Target, a bacterial methylated-DNA-protein-cysteine methyltransferase-like protein: MTNDTSFYENVYKIVRQIPKGSVATYGLIAHWLGSQRASRAVGWALRAAPSGIPAHRVVKKDGTLAHAGVFGGEDFQRGWLEKEGVTFDQEGKVNMEHHVWPGPDDG

Starting antibody Fv: VH: QVQLQQPGTELVNPGASLKMSCKTSGYTSDDDGMHWVKQTPGQGLEWIGAIDFESSFTSYSQKFKGKATLTTDTSSSTAYMQLSSLTSEDSAVYYCAREEDDVIEYWGQGTSVTVSS VL: QIVLTQSPSSLAVSVGEKVTLSCKSSQSLLREDLQINYLAWYQQKSGRSPKLLLHWGSTRASGVPDRFTGSGSGTDFTLTISSVKAEDLAVYYCQQFRGITDTFGGGTKLEIK

This is the structural model for those sequences.
């Protein structure tokens, strides 16, 4: 259980599959990788992500955006998600029951 | 209020190993990481590594791979760092620090380690 | 590994003066798709633990006075103290958390005349 570049690459493989209009949580990604308690490690992988990884589609368990308010009152993550059709409640959280991705579908 | 409790001082012999503790209290999130940072006089702060408190997934600075080993005990809310094969170059203050939302925010008071010559 | 270079290494100023501290990164700290910078600033007073001052390039941590401002993006970052107070005597560190590993800059020691 060490920093393993294959774990990071597996995070990117899953995140790349999240469709427009959908989101996943850090915990769900960790679960799909067989490491259910490793949601922080998923966060570490995403902050190191190469260009082109749609990290903006990953949100906290309750739909809270990880980077809300970072740029002086404008939230780039929310803006991207809204352009992709994601909706938010009155508290600024993603409407998770409408937008959570069920995950990679394989047998 | 978040608190990180570290032992104040450790005096150790060259060649030995040292396992130091960092106990957290007042913290309600279990999905944040615990970081370890070395500070020597005149050299500033060096990041050693971080551990995911719940899963024990670790990330290490290249310099400290093989020197430092990070572990946790979730039942006691305690993180540990073990330093192996101590030399005088390991004499330093070692901080544990807890991240919140990707940012290191809460710092322990540090453990001062002196490796006798 | 991402190297952070801080300048100057030290300086001494009078109370009330404006101070500008530089942090330069060997690689961009900007997530262009998210438009966020993975840089923090810490203040460390003698005998004390570091204290978070700014994060995400320019956002002040809770309780940090507005005389402390952060600016810059990508590889070049600046900490400005608009009117230095005696209590600002400290070493100031920048830290990146964009890469697989974190790193700190070498620090800038601020002394008060």
């Amino acid at each position: 259980m060490t920093n393993d570049t294959s774990f990071y690459e597996n995070v990117y493989k899953i995140v790349r599959q999240i469709p427009k209009g959908s989101v996943a949580t850090y915990g769900l990604i960790a679960h799909w990788l067989g490491s259910q308690r490793a949601s922080r490690a998923v966060g570490w992988a995403l902050r190191a992500a190469p260009s082109g990884i749609p990290a903006h589609r990953v949100v906290k368990k309750d739909g809270t955006l990880a980077h809300a308010g970072v740029f002086g009152g404008e939230d780039f993550q929310r803006g991207w998600l809204e352009k992709e059709g994601v909706t938010f409640d009155q508290e600024g959280k993603v409407n998770m029951e409408h937008h959570v991705w069920p995950g990679p579908d394989d047998g | 209020q978040v608190q990180l409790q570290q032992p104040g001082t450790e005096l150790v012999n060259p060649g030995a190993s040292l396992k130091m503790s960092c106990k957290t209290s007042g913290y309600t999130s279990d999905d944040d990481g615990m970081h370890w940072v070395k500070q020597t006089p005149g050299q500033g702060l060096e990041w050693i590594g971080a551990i995911d408190f719940e899963s024990s997934f670790t990330s290490y600075s290249q310099k400290f791979k093989g020197k430092a080993t990070l572990t946790t005990d979730t039942s006691s809310s305690t993180a540990y760092m073990q330093l192996s094969s101590l030399t005088s170059e390991d004499s330093a203050v070692y901080y544990c620090a807890r991240e919140e939302d990707d940012v290191i925010e809460y710092w322990g008071q540090g453990t001062s380690v002196t490796v006798s010559s | 590994q991402i190297v952070l270079t801080q300048s100057p290494s030290s300086l001494a100023v009078s109370v009330g003066e404006k101070v500008t501290l530089s942090c330069k990164s060997s690689q961009s700290l900007l997530r262009e798709d998210l438009q966020i910078n993975y840089l923090a600033w810490y203040q460390q007073k003698s005998g004390r633990s570091p204290k978070l001052l700014l994060h995400w390039g320019s956002t002040r941590a809770s309780g940090v006075p507005d005389r402390f401002t952060g600016s810059g993006s990508g590889t070049d970052f600046t900490l400005t103290i608009s009117s230095v107070k005696a209590e600002d005597l400290a070493v100031y560190y920048c830290q990146q958390f964009r890469g697989i590993t974190d790193t700190f800059g070498g620090g800038t020691k601020l002394e008060i005349k």

The site centered on the target helix carrying R40, W44 and R47. Heavy-chain E99 and D102 formed salt bridges with R40, and light-chain D102 with R47. On one side, heavy-chain F57 nestled between W44 and the target's N-terminus; on the other, CDR-L1 covered H56, H67 and V70.

All structures and binding effects here were computed, not measured. Numbering is sequential along each chain, and residues given without a chain are the target's.

## Mutant 1

Heavy-chain D32→E, G33→Y and E99→Y with light-chain F97→Y came out far behind the start in the prediction. Heavy-chain Y33 reached R40 and W44, but heavy-chain Y99 lost the glutamate's bonds to both, and the pose shifted. Removing an acid beside an arginine may have outweighed the gain.

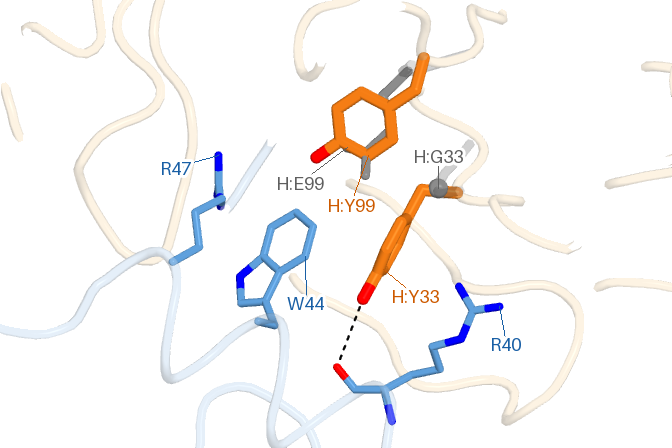
Heavy-chain E99→Y and G33→Y near R40, W44 and R47, with the old binder overlaid on the new pose (old side chains gray, new orange, target blue). The close-ups each come from a single predicted structure, whose polar contacts are dashed; the discussion ignores those that don't recur across predictions.

## Mutant 2

Heavy-chain S55→A with light-chain R31→Q, D33→N and Q35→G left predicted binding about unchanged. Light-chain Q31 preserved the hydrogen bond to the L46 backbone and light-chain N33 added one to H56, while the glycine gave up most contact with F76.

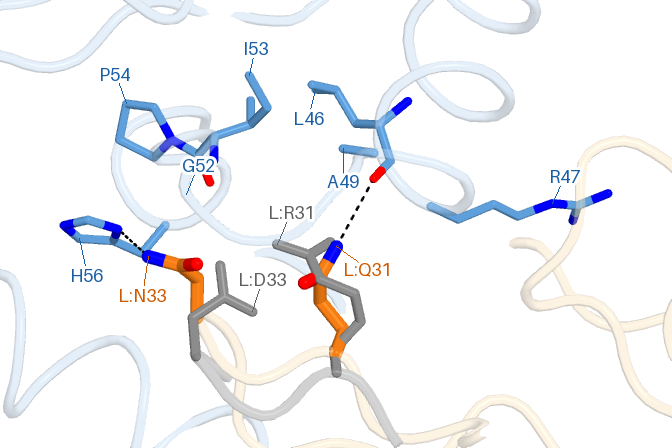
Light-chain D33→N and R31→Q beside L46, R47 and H56.

## Mutant 3

Heavy-chain E54→Q and F57→E with light-chain I36→G were predicted to diminish binding sharply. Heavy-chain E57 kept only A41 of the phenylalanine's neighbors, the glycine barely reached V70 and F71, and the R37 salt bridge disappeared. Stripping hydrophobic side chains from both flanks probably hurt.

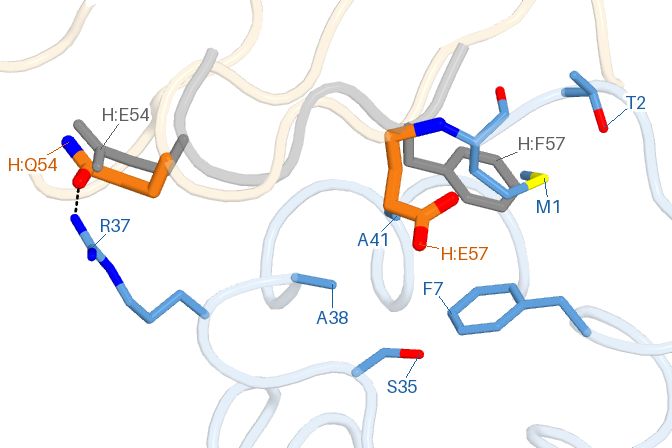
Heavy-chain F57→E and E54→Q near F7, R37 and A41.

## Mutant 4

Heavy-chain G33→Q with light-chain R98→Y and G99→S made a much poorer predicted binder. The arginine had bonded to the R47 backbone, and both glycines lay close to the central helix. The mutant could not be placed reliably, so contacts offered no explanation.

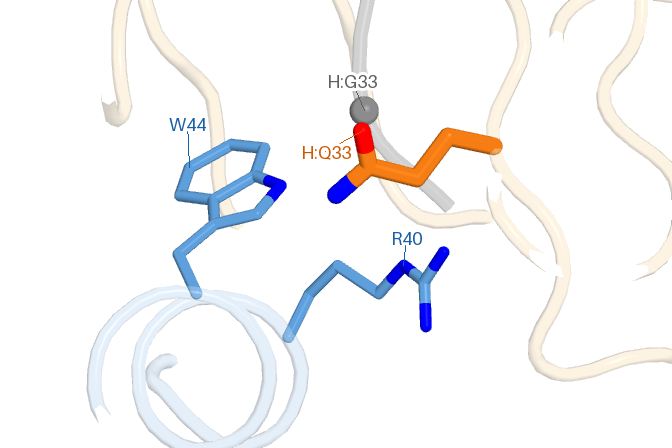
Heavy-chain G33→Q with R40 and W44.

## Mutant 5

Light-chain R31→Q, D33→G, L34→F and Q35→G were predicted to boost binding, giving a new best design so far. Where leucine had touched H56, phenylalanine spread across A55, A66, H67 and Q77. Light-chain E32 and Y38 gained hydrogen bonds to S51 and H67, respectively. Mutant 2 shared two of these swaps without benefit, which suggests the larger ring or the loss of the aspartate mattered.

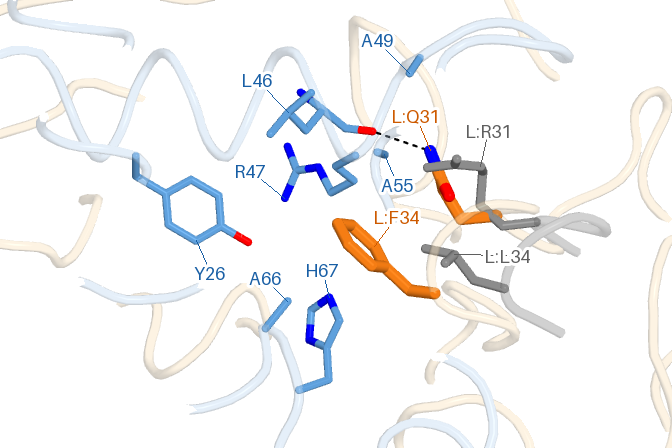
Light-chain L34→F and R31→Q among L46, R47, A55, A66 and H67.

## Mutant 6

Heavy-chain S56→F, T58→H and D102→S fell far behind mutant 5 in the prediction. The threonine had paired its backbone with M1 and N3, and the aspartate had bridged to R40. Without a trustworthy model of the new complex, the cause stayed open.

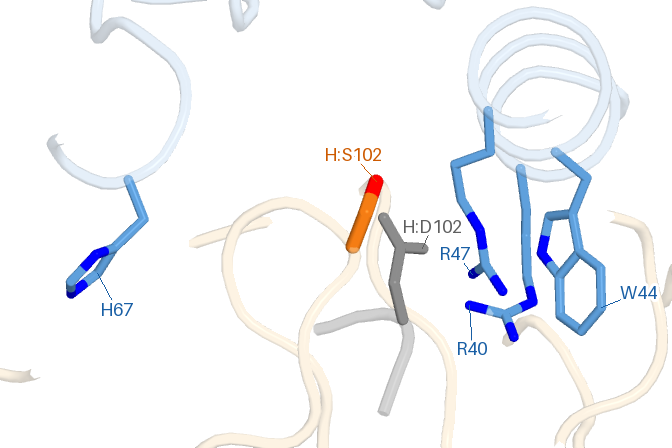
Heavy-chain D102→S with R40, W44, R47 and H67.

## Mutant 7

Heavy-chain F57→Y, E99→Y and D102→E were expected to reduce affinity greatly. Heavy-chain Y57 kept the ring's contacts and added a bond to the T2 backbone, but both CDR-H3 salt bridges to R40 vanished. As in mutant 1, lost charge pairing seemed the likelier cause.

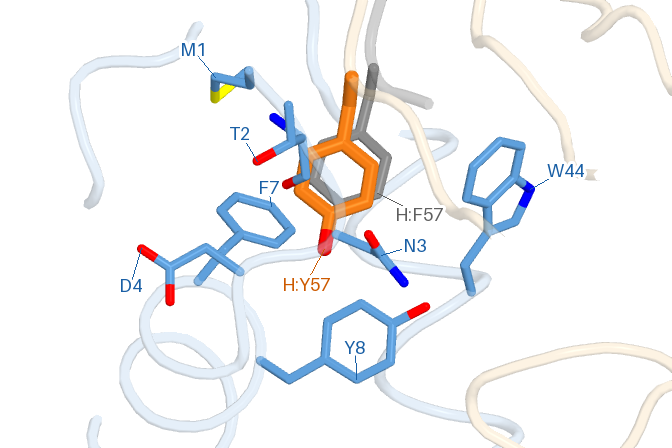
Heavy-chain F57→Y among T2, F7, Y8 and W44.

## Mutant 8

Heavy-chain G33→Y with light-chain L39→F and I100→M came out ahead of mutant 5 in the prediction and became the best design so far. Where glycine had hardly reached the helix, tyrosine lay against R40 and W44 and hydrogen-bonded to the R40 and A41 backbones. Heavy-chain H35, W47 and S59 also closed around W44, although heavy-chain E99 lost its bond there.

The methionine kept the Y8 contact and bonded to W44 through its own backbone; light-chain F39 made no lasting contact. Better burial of the tryptophan plausibly helped, though no swap was tested alone.

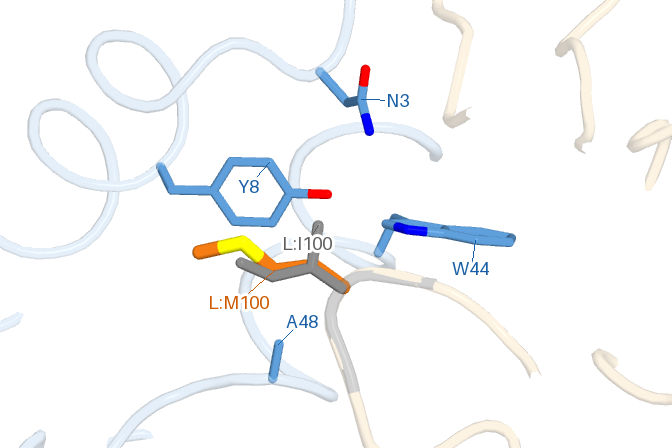
Light-chain I100→M near Y8, W44 and A48.

## Mutant 9

Heavy-chain Y33→G and E54→F with light-chain F34→L and G35→Q gave a poorer predicted binder than mutant 8. The cluster around W44 loosened, and leucine no longer reached A66 or H67. New contacts with R37 and F76 apparently could not compensate.

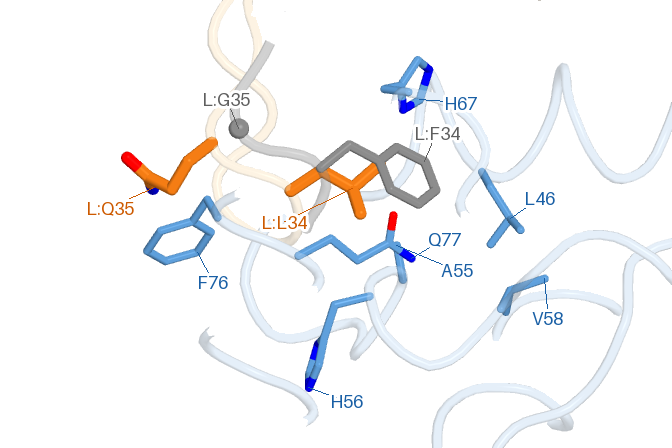
Light-chain F34→L and G35→Q near A55, H56, H67 and F76.

## Mutant 10

Heavy-chain D30→W, T58→V and S59→N with light-chain E32→L were predicted to diminish binding. Valine kept the backbone pairing with M1 and N3, and asparagine added a bond to Y8. However, hydrogen bonds to R40 and S51 were lost and heavy-chain F57 left W44, any of which may have cost more.

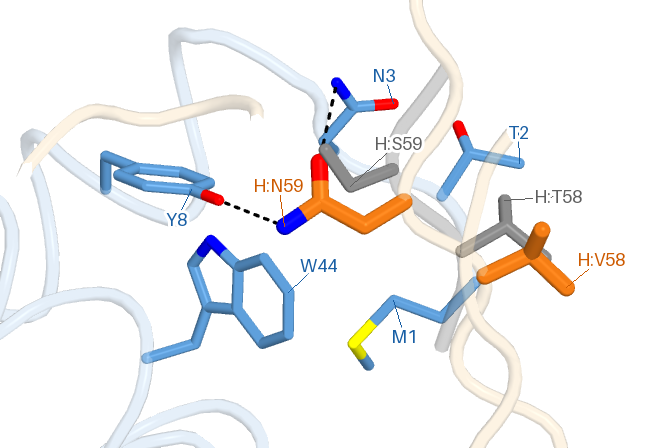
Heavy-chain S59→N and T58→V beside M1, N3, Y8 and W44.

## Mutant 11

Heavy-chain Y33→G with light-chain G33→D and I36→V came out behind in the prediction. The pose shifted, the aspartate bonded to S51 and G52, and valine traded H67 for F71. As in mutant 9, W44 lost much of its cover, a likely contributor.

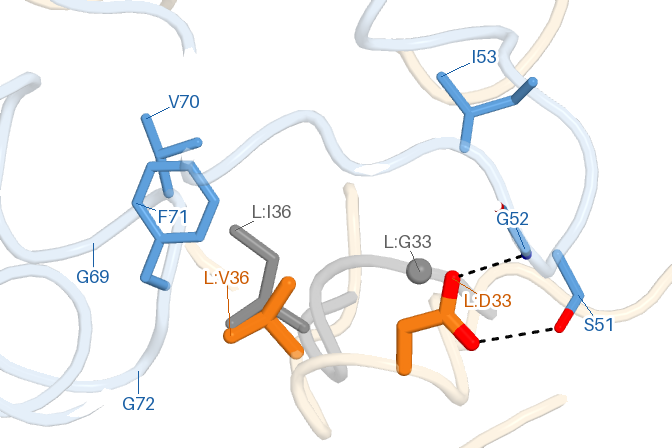
Light-chain G33→D and I36→V near S51, G52 and V70, with the old binder overlaid on the new pose.

## Mutant 12

Heavy-chain S55→G with light-chain F34→M and D102→T produced a far poorer predicted binder. Glycine let go of A38, methionine missed A55, A66 and H67, and neutral threonine could not keep the R47 salt bridge. Heavy-chain E99 picked up R47, evidently without making up for these losses.

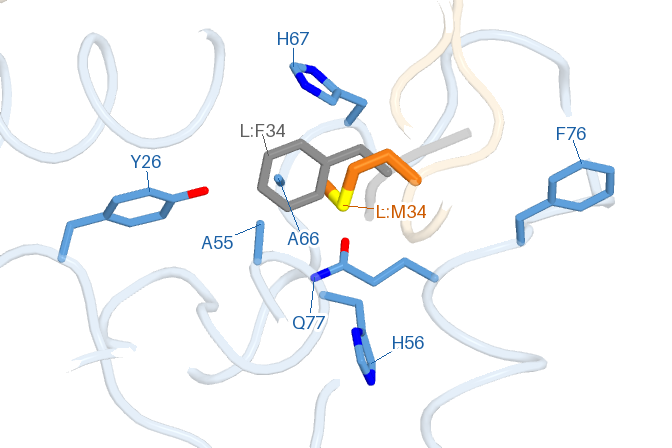
Light-chain F34→M among A55, H56, H67 and Q77.

## Mutant 13

Heavy-chain S55→E and D102→T with light-chain Y38→Q and G99→E were expected to reduce affinity steeply. The tyrosine had spanned R47 and H67, whereas glutamine only grazed R47. The glycine's backbone bond to R47 and the serine's contact with A38 also went. Extra acids seemed no substitute for a close fit.

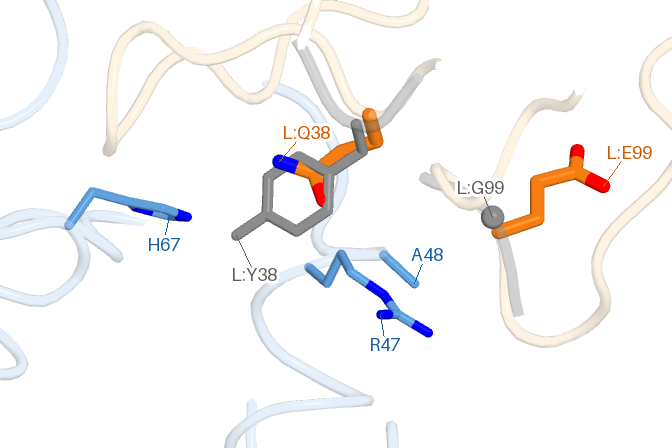
Light-chain Y38→Q and G99→E beside R47, A48 and H67.

## Mutant 14

Heavy-chain D30→E with light-chain G33→D, G35→Q and T101→P landed far behind in the prediction. Heavy-chain E30 lost the backbone bond to R40, and the new aspartate sat near hydrophobic I53, F76 and W80 without a partner. Proline may also have strained CDR-L3.

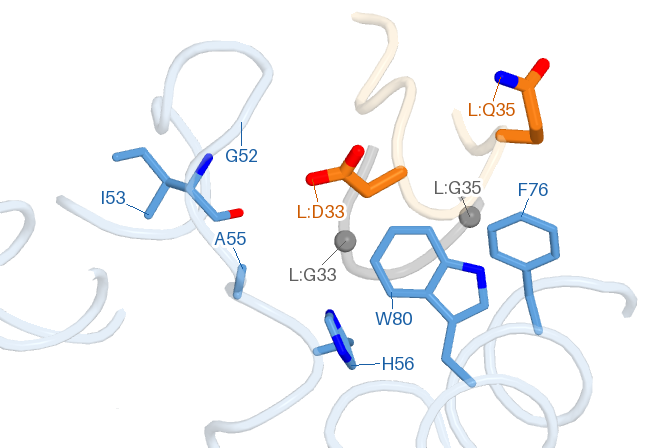
Light-chain G33→D and G35→Q near I53, F76 and W80.

## Mutant 15

Heavy-chain D30→E with light-chain G33→D, I36→V and D102→E was predicted to diminish binding severely. Light-chain E102 kept the R47 salt bridge, but valine lost H67 and heavy-chain E30 lost R40. Light-chain D33 again bonded to S51 and G52 in a shifted pose, perhaps at the expense of fit elsewhere.

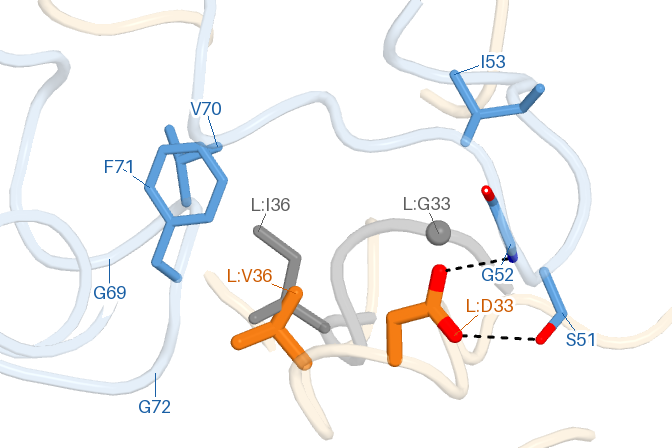
Light-chain G33→D and I36→V near S51, G52 and V70, with the old binder superposed on the new pose.

## Mutant 16

Heavy-chain Y33→A with light-chain G33→N, I36→V and D102→E roughly tied mutant 8 in the prediction and was not kept. Alanine still touched W44, asparagine bonded to I53 and H56, valine held H67 and V70, and glutamate held R47. Those last two swaps were thus tolerable here, casting suspicion on the others in mutant 15.

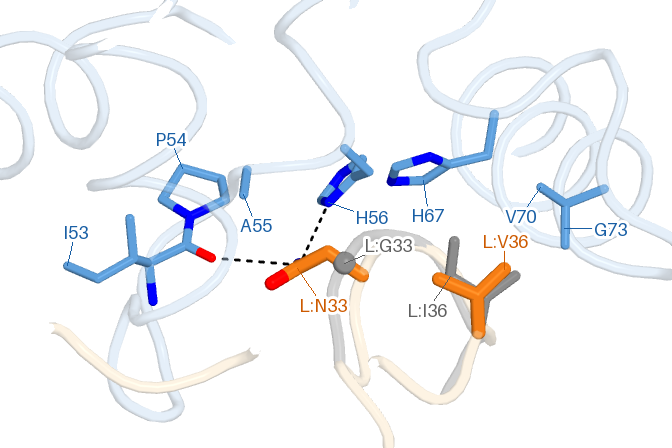
Light-chain G33→N and I36→V near I53, H56, H67 and V70.

## Mutant 17

Heavy-chain D30→E, Y33→A and E54→L made a comparable predicted binder, so mutant 8 stayed. Alanine retained W44 and leucine met R37. Heavy-chain D52 gained a salt bridge to R40, possibly offsetting the bonds lost there. Tolerance of heavy-chain E30 pointed toward light-chain D33 as the shared liability in mutants 14 and 15.

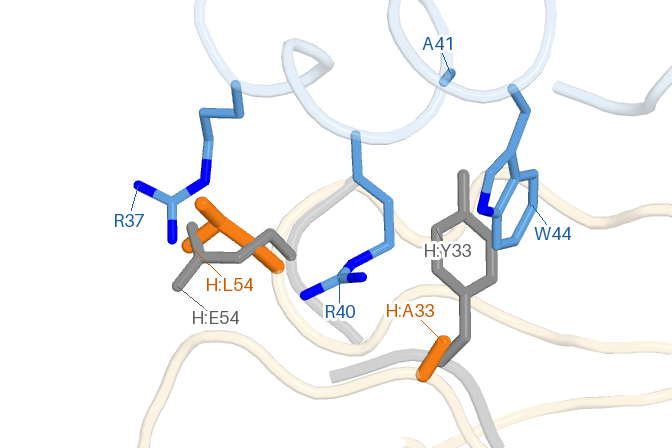
Heavy-chain Y33→A and E54→L beside R37, R40 and W44.

## Mutant 18

Heavy-chain Y33→N, S55→T, S56→M and F57→T came out far behind in the prediction. Heavy-chain T57 reached only T2 and W44, asparagine lacked the tyrosine's bonds to the helix, and several neighbors withdrew from W44. As in mutant 3, a smaller polar residue probably could not fill the phenylalanine's place.

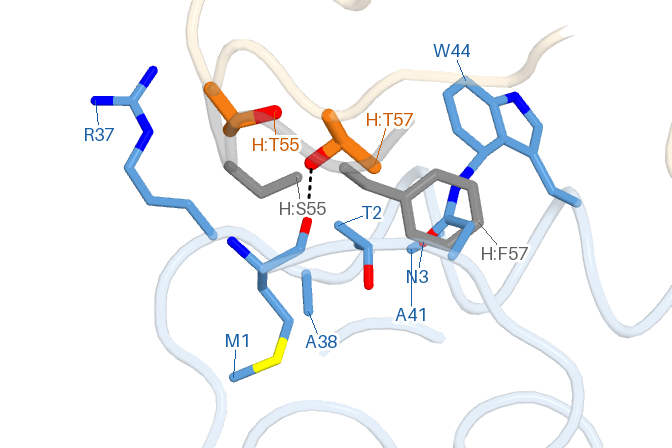
Heavy-chain F57→T and S55→T near T2, R37, A38 and W44.

## The best design and what the predictions favored

Mutant 8 was best overall, a far better predicted binder than the start. It carried heavy-chain G33→Y and light-chain R31→Q, D33→G, L34→F, Q35→G, L39→F and I100→M.

Final sequence: VH: QVQLQQPGTELVNPGASLKMSCKTSGYTSDDDYMHWVKQTPGQGLEWIGAIDFESSFTSYSQKFKGKATLTTDTSSSTAYMQLSSLTSEDSAVYYCAREEDDVIEYWGQGTSVTVSS VL: QIVLTQSPSSLAVSVGEKVTLSCKSSQSLLQEGFGINYFAWYQQKSGRSPKLLLHWGSTRASGVPDRFTGSGSGTDFTLTISSVKAEDLAVYYCQQFRGMTDTFGGGTKLEIK

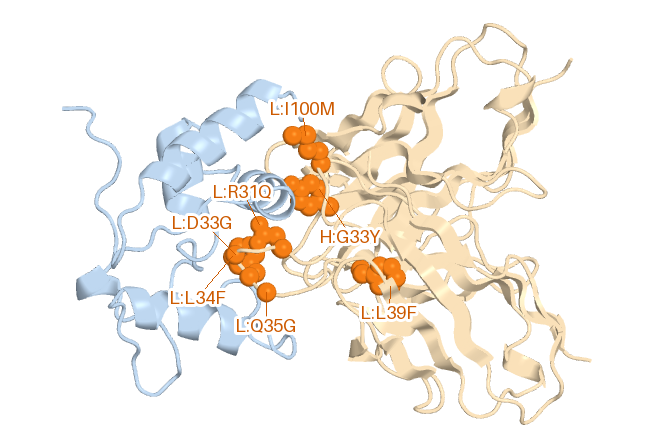
The final complex, with the target pale blue, the binder pale orange and side chains that differ from the start as orange spheres.

Because swaps came in groups, these preferences are inferences. The predictions favored enclosing W44 and covering both flanks with aromatic rings: heavy-chain F57 against the target's N-terminus, and light-chain F34 and Y38 around H67. Heavy-chain position 33 did best with a side chain reaching W44, tyrosine or even alanine. R47 was best served by an acid at light-chain 102 and backbone bonds from CDR-L3. Light-chain 33 suited glycine or asparagine, and light-chain 36 a branched hydrophobic residue against V70.

The predictions disfavored aspartate at light-chain 33, tyrosine in place of heavy-chain E99, and smaller substitutes for the flanking rings. Every mutant altering heavy-chain D102 also fell far behind, so it is safer left alone. New hydrogen bonds at the rim did not rescue designs that loosened the fit around the central helix.